# Fitting a nanobody to a reductase C-terminal domain

How does a binder grip a surface where oily side chains lie among charges and exposed backbone? It must cover the nonpolar groups while compensating any polar ones it cuts off from water. That is the problem at this site on a reductase C-terminal domain-containing protein from Actinomycetes.

Target: MCWGVHSTDQYDLGMEYTGYAEPGGYDRVVFRGDVAGREFIAFWLAGGKVLAGMNVNVWDVTDPIRELVRSGRPVDAERLADPAVPLGEL

Starting nanobody: EVQLVESGGGLVQPGGSLRLSCAASGGTFAFSMIGWFRQAPGKEREFVAAIVPLIGYPAYADSVKGRFTISADNSKNTAYLQMNSLKPEDTAVYYCAKRYSRDPYDWGQGTLVTVSS

Every structure and binding outcome here comes from computational prediction, not measurement. Each variant is built on and compared with the incumbent, the best design so far. Replaced residues are always the binder's, and the partners they touch are the target's.

1. What does F31W/M33L/S101Y do? F31 rests on target Y17 and M33 on L13, while S101 hydrogen-bonds to E16 and pairs backbones with M15. Prediction: the combination is computed to be highly unfavorable. No reliable binding mode emerges, so contacts cannot identify the cause.

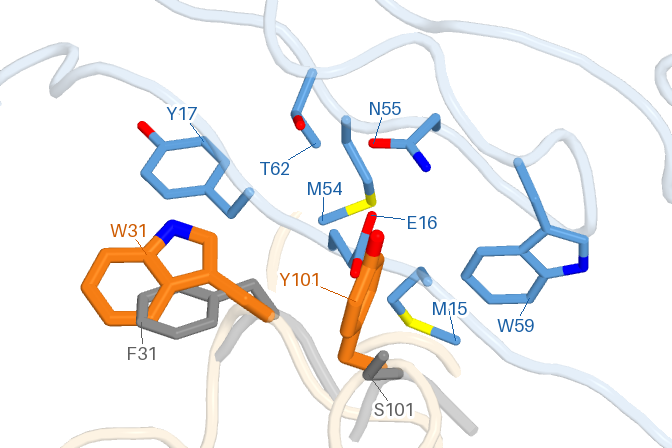
F31W/S101Y overlaid on the earlier pose near target M15, E16 and Y17, with old side chains gray, new ones orange and target residues blue. In every panel, a dashed line is a polar contact in that particular model; only those that persist from model to model count as bonds in the text.

2. What about F31W/S101N, again changing the partners of target Y17, M15 and E16? Prediction: the pair is predicted to destabilize the complex severely, leaving its geometry uncertain. Keeping M33 and using a smaller residue than tyrosine at 101 brings no rescue.

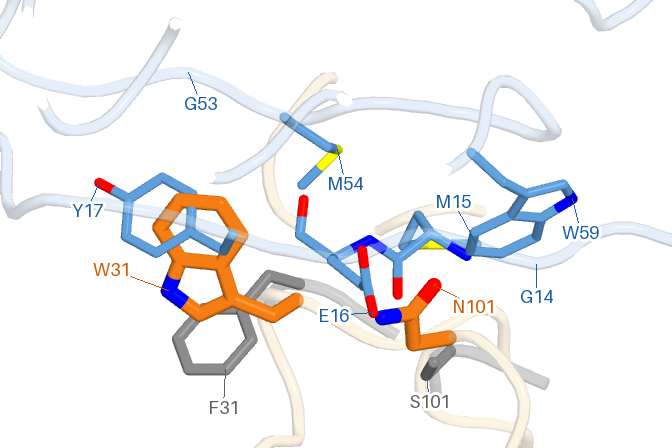
F31W/S101N overlaid on the earlier pose near target M15, E16 and Y17.

3. How does A50N/V52I fare, where A50 touches target Y11 and V52 touches M54? Prediction: computed binding is improved, making this the incumbent. In a shifted pose, N50 hydrogen-bonds to R38 and the Y11 backbone, and I52 reaches L13, M15, M54 and V56. Added polar bonds and fuller nonpolar packing may both contribute.

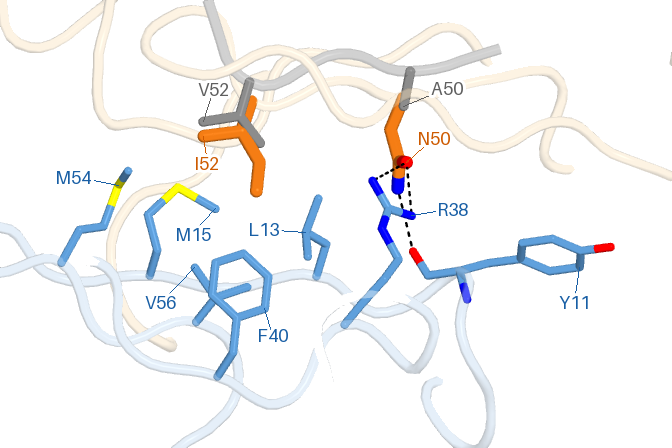
A50N/V52I among target Y11, L13, R38 and M54.

4. I55 lies against target F40 and W44, and R99 forms a salt bridge with D12. What follows from I55G/R99H? Prediction: it is predicted to be very harmful, with no dependable pose. Glycine removes a nonpolar side chain and histidine is mostly neutral, so either loss could be responsible.

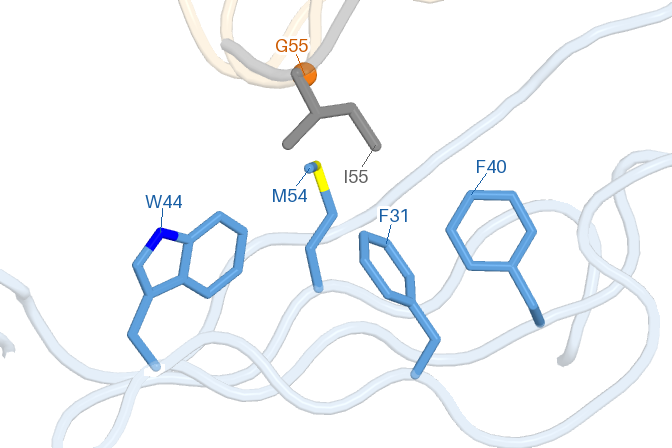
I55G overlaid on the earlier pose beside target F40 and W44.

5. What happens with L54N/R102V, given that L54 contacts target Y17, W44 and M54, and R102 lies on W59? Prediction: modelled binding is greatly reduced. The nanobody docks differently, with N54 grazing W3 and R38, and V102 meeting V30, A77 and E78. A polar amide probably suits the original oily patch poorly.

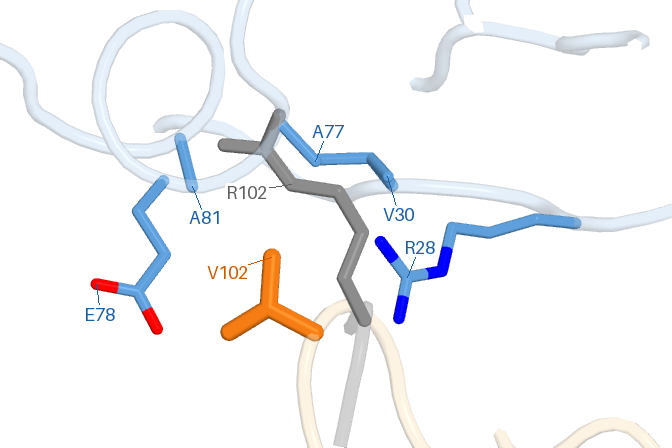
R102V near target V30, A77 and E78, with the old binder overlaid on the new pose.

6. S32 brushes target M15, S101 bonds to M15 and E16, and R102 touches W59. What does S32A/S101N/R102E bring? Prediction: this variant is computed to be strongly unfavorable and has no trustworthy placement. An acid near target E16 and D60 might be repelled, though that replacement is not tested alone.

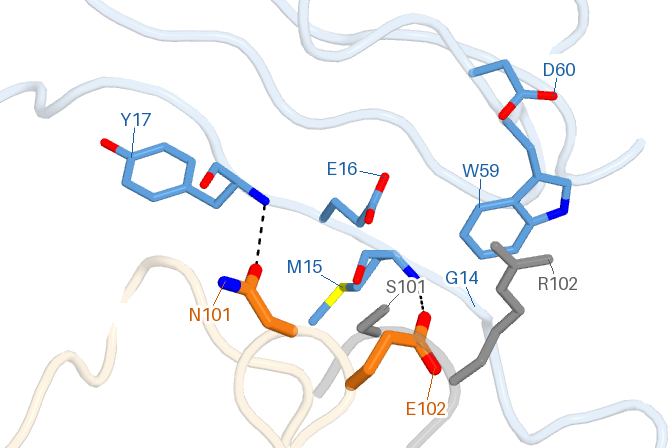
S101N/R102E with target E16, W59 and D60.

7. How about I55V/R102I/Y105H? I55 meets target F40 and W44, R102 meets W59, and Y105 hydrogen-bonds to D12. Prediction: the set is predicted to destabilize the complex greatly. Shorter side chains may fall short of their partners, but no clear pose is available to check.

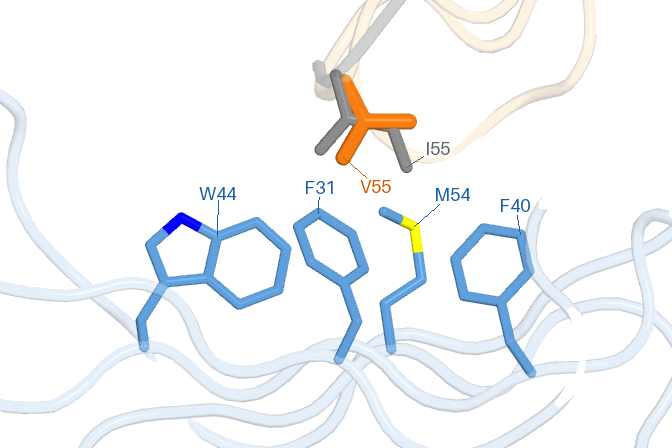
I55V overlaid on the earlier pose near target F40, W44 and M54.

8. What if R102Y/Y105R exchanges the side chains that touch target W59 and D12? Prediction: the swap is expected to be very harmful. Tyrosine beside tryptophan and arginine beside aspartate sound compatible, yet no convincing complex forms in the model, and the reason stays open.

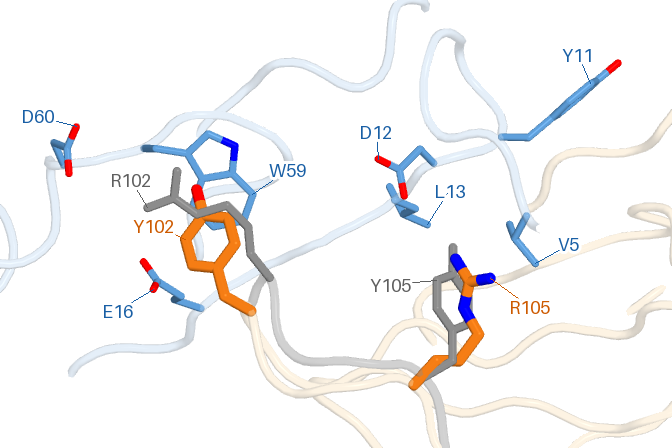
R102Y/Y105R overlaid on the earlier pose near target D12 and W59.

9. N50 bonds to target Y11 and R38, and S101 to M15 and E16. What comes of N50D/S101M? Prediction: computed binding is sharply reduced. D50 gains a salt bridge with R38 and M101 touches Y17, but the pose shifts and the M15 backbone pairing disappears. Binder I52 and L54 also lose packing, and these losses plausibly outweigh the new charge pair.

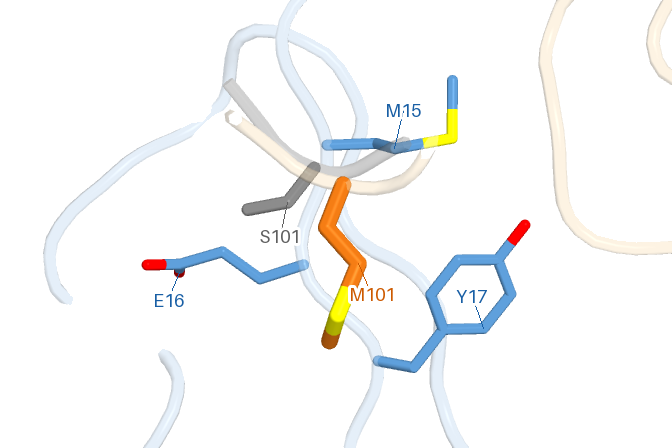
S101M near target M15, E16 and Y17, with the old binder overlaid on the new pose.

10. What does M33I/N50A/S101N do, changing those same positions plus M33, which leans on target L13? Prediction: it is computed to be very unfavorable. The binder shifts, with I33 spanning L13, G14 and M15, and A50 giving up the bonds to Y11 and R38. N101 bonds to the backbone of Y17 instead of M15, again suggesting that the M15 pairing matters.

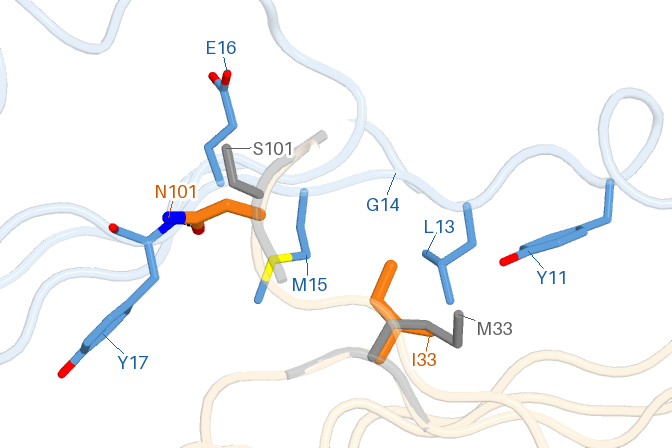
M33I/S101N along target L13 to Y17, with the old binder overlaid on the new pose.

11. Y57 touches the target's F31 and V35 and bonds through its backbone to R38, S101 engages M15 and E16, and R102 meets W59. How does Y57L/S101T/R102H compare? Prediction: modelled binding is much reduced. L57 contacts V35, R38 and F40, H102 stays on W59, and T101 keeps the M15 bond but loses E16. These modest changes do not readily explain so large a drop.

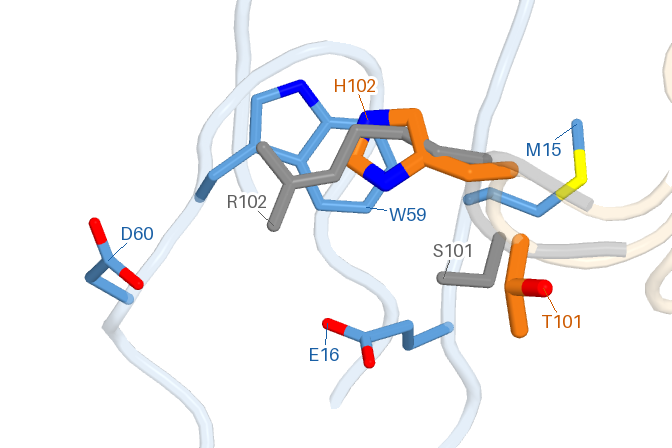
S101T/R102H beside target M15, E16 and W59.

12. What about M33V/L54I/S101G? M33 touches target L13, L54 touches Y17, W44 and M54, and S101 bonds to M15 and E16. Prediction: the trio is predicted to stabilize the complex and becomes the incumbent. V33 keeps L13, I54 keeps W44 and M54, and G101 retains the M15 pairing, so serine's bond to E16 appears dispensable. Binder Y57 and R99 gain bonds to the backbones of V35 and L13, while N50 loses its bond to Y11. Smaller side chains may let the loops settle better.

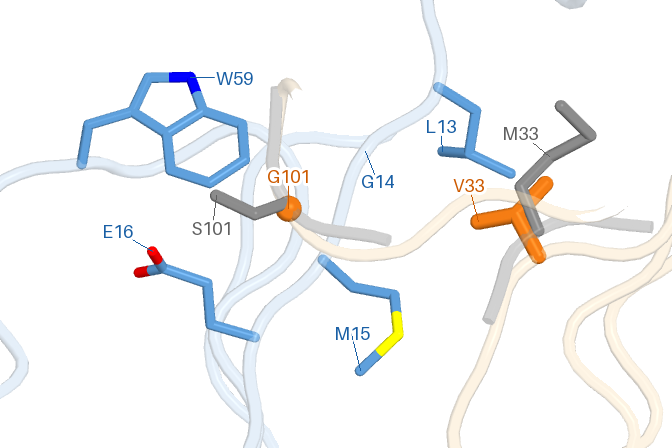
M33V/S101G beside target L13, M15 and E16.

13. P58 has no lasting target contact, and A59 only grazes R38. What does P58T/A59V change? Prediction: the pair is computed to be favorable and is carried into the new incumbent. V59 presses against Y11 and R38, while T58 still lacks a steady partner. Binder N50 gains L13, I52 regains M15, and the D62 backbone bonds to Y11, although I55 leaves M54. Valine plausibly fills spare room, but removing proline may also help.

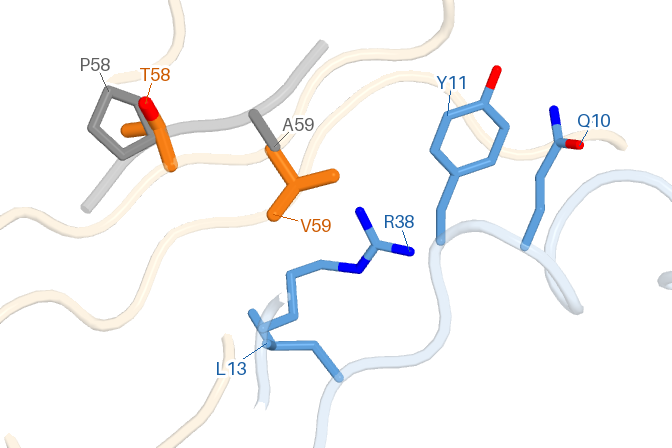
P58T/A59V near target Y11 and R38.

14. How does S32Y/V33E/Y100F fare? S32 skims target M15, V33 touches L13, and Y100 lies over M15 and E16 while bonding to the Y17 backbone. Prediction: it is predicted to be very harmful. The new residues keep the same packing partners, but F100 lacks the Y17 bond and binder R99 loses its bond to L13. Those losses, or a charge against leucine, could be the cost.

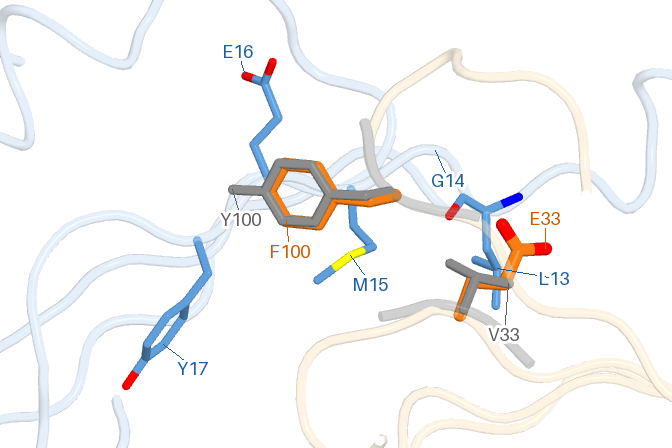
V33E/Y100F with target L13, M15, E16 and Y17.

15. F31, I54 and R102 rest on target Y17, M54 and W59, respectively. What follows from F31Y/I54V/R102F? Prediction: computed binding is greatly reduced. All these contacts persist and V54 adds W44, though binder I52 loses M15. The contacts leave the size of the penalty unexplained.

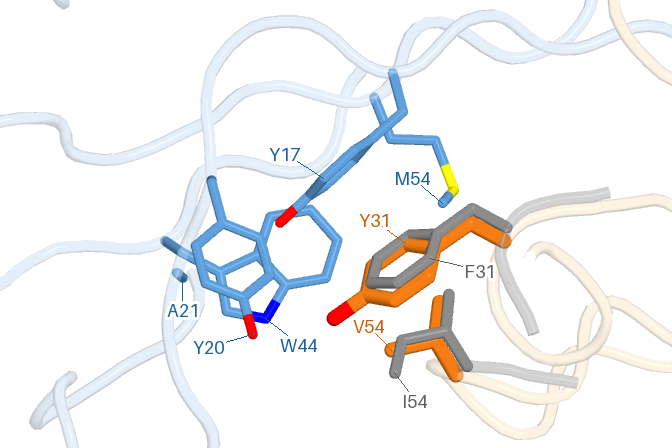
F31Y/I54V near target Y17, W44 and M54.

16. What happens with F31P/Y100Q, where F31 touches target Y17, and Y100 covers M15 and E16 and bonds to Y17? Prediction: the pair is computed to be unfavorable. P31 still meets Y17, but Q100 merely brushes M15. Losing tyrosine's packing and hydrogen bond is a likely contributor.

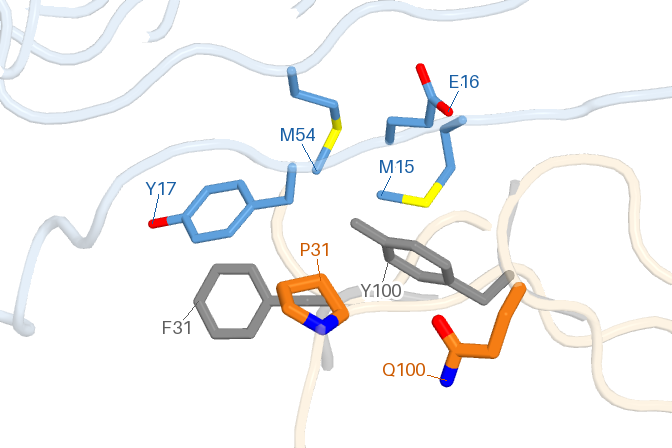
F31P/Y100Q beside target M15, E16 and Y17.

17. Neither I34 nor G56 consistently touches the target, so what does I34V/G56S do? Prediction: modelled binding is essentially unchanged, and the incumbent stays. Neither new residue finds a steady partner, which probably explains the tolerance.

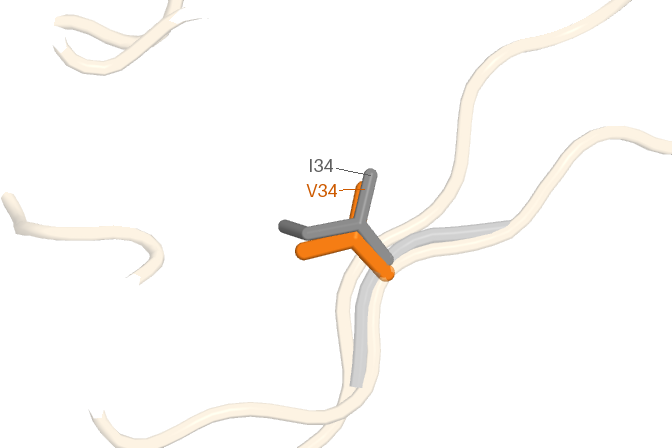
I34V, with no target residue near enough to draw.

18. V33 touches target L13, Y57 nestles among L13, V35, R38 and F40, and Y100 engages M15, E16 and Y17. What does V33Y/Y57W/Y100N do? Prediction: it is predicted to destabilize the complex severely, and no credible pose remains. Crowding at 33 or 57, or loss of the ring at 100, could each be involved.

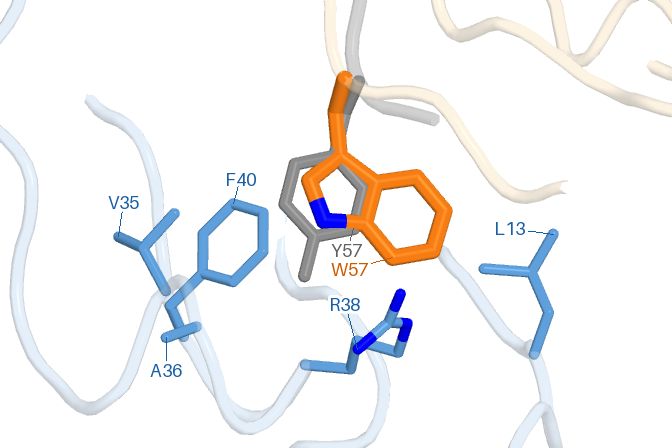
Y57W among target L13, V35, R38 and F40.

The best design is variant 13, which carries M33V/A50N/V52I/L54I/P58T/A59V/S101G and has greatly improved predicted binding over the start.

Its sequence: EVQLVESGGGLVQPGGSLRLSCAASGGTFAFSVIGWFRQAPGKEREFVANIIPIIGYTVYADSVKGRFTISADNSKNTAYLQMNSLKPEDTAVYYCAKRYGRDPYDWGQGTLVTVSS

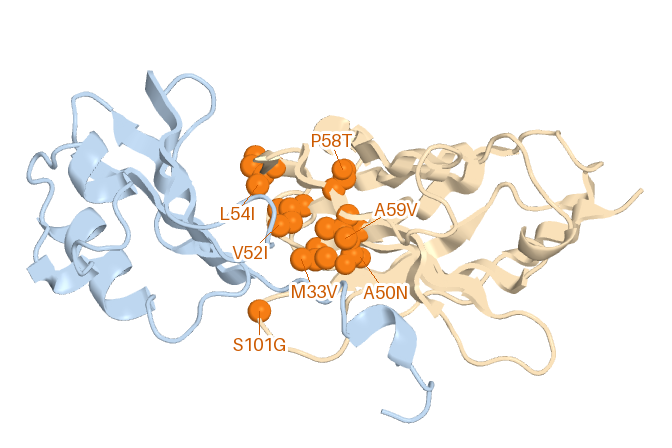
The final complex, with the target pale blue, the binder pale orange and side chains that differ from the start as orange spheres.

What does this target want? The predictions favor a nonpolar core built on the binder's CDR2 loop: I52, I54 and I55 together cover target L13, M15, F40, W44, M54 and V56. Beside them, binder Y57 bonds to the V35 backbone, V59 meets Y11 and R38, and compact V33 and N50 touch L13.

In the binder's CDR3, they favor gripping exposed target backbone. R99 bonds to L13 while pairing its charge with D12, Y100 bonds to Y17, and tiny G101 pairs with M15. Binder F31 on target Y17 and R102 on W59 are also worth retaining.

The predictions argue against side chains larger than serine at binder position 101, against replacing Y100 or R102, and against stripping nonpolar character from 54 or 55. Because the replacements come in groups, each single-position preference remains an inference.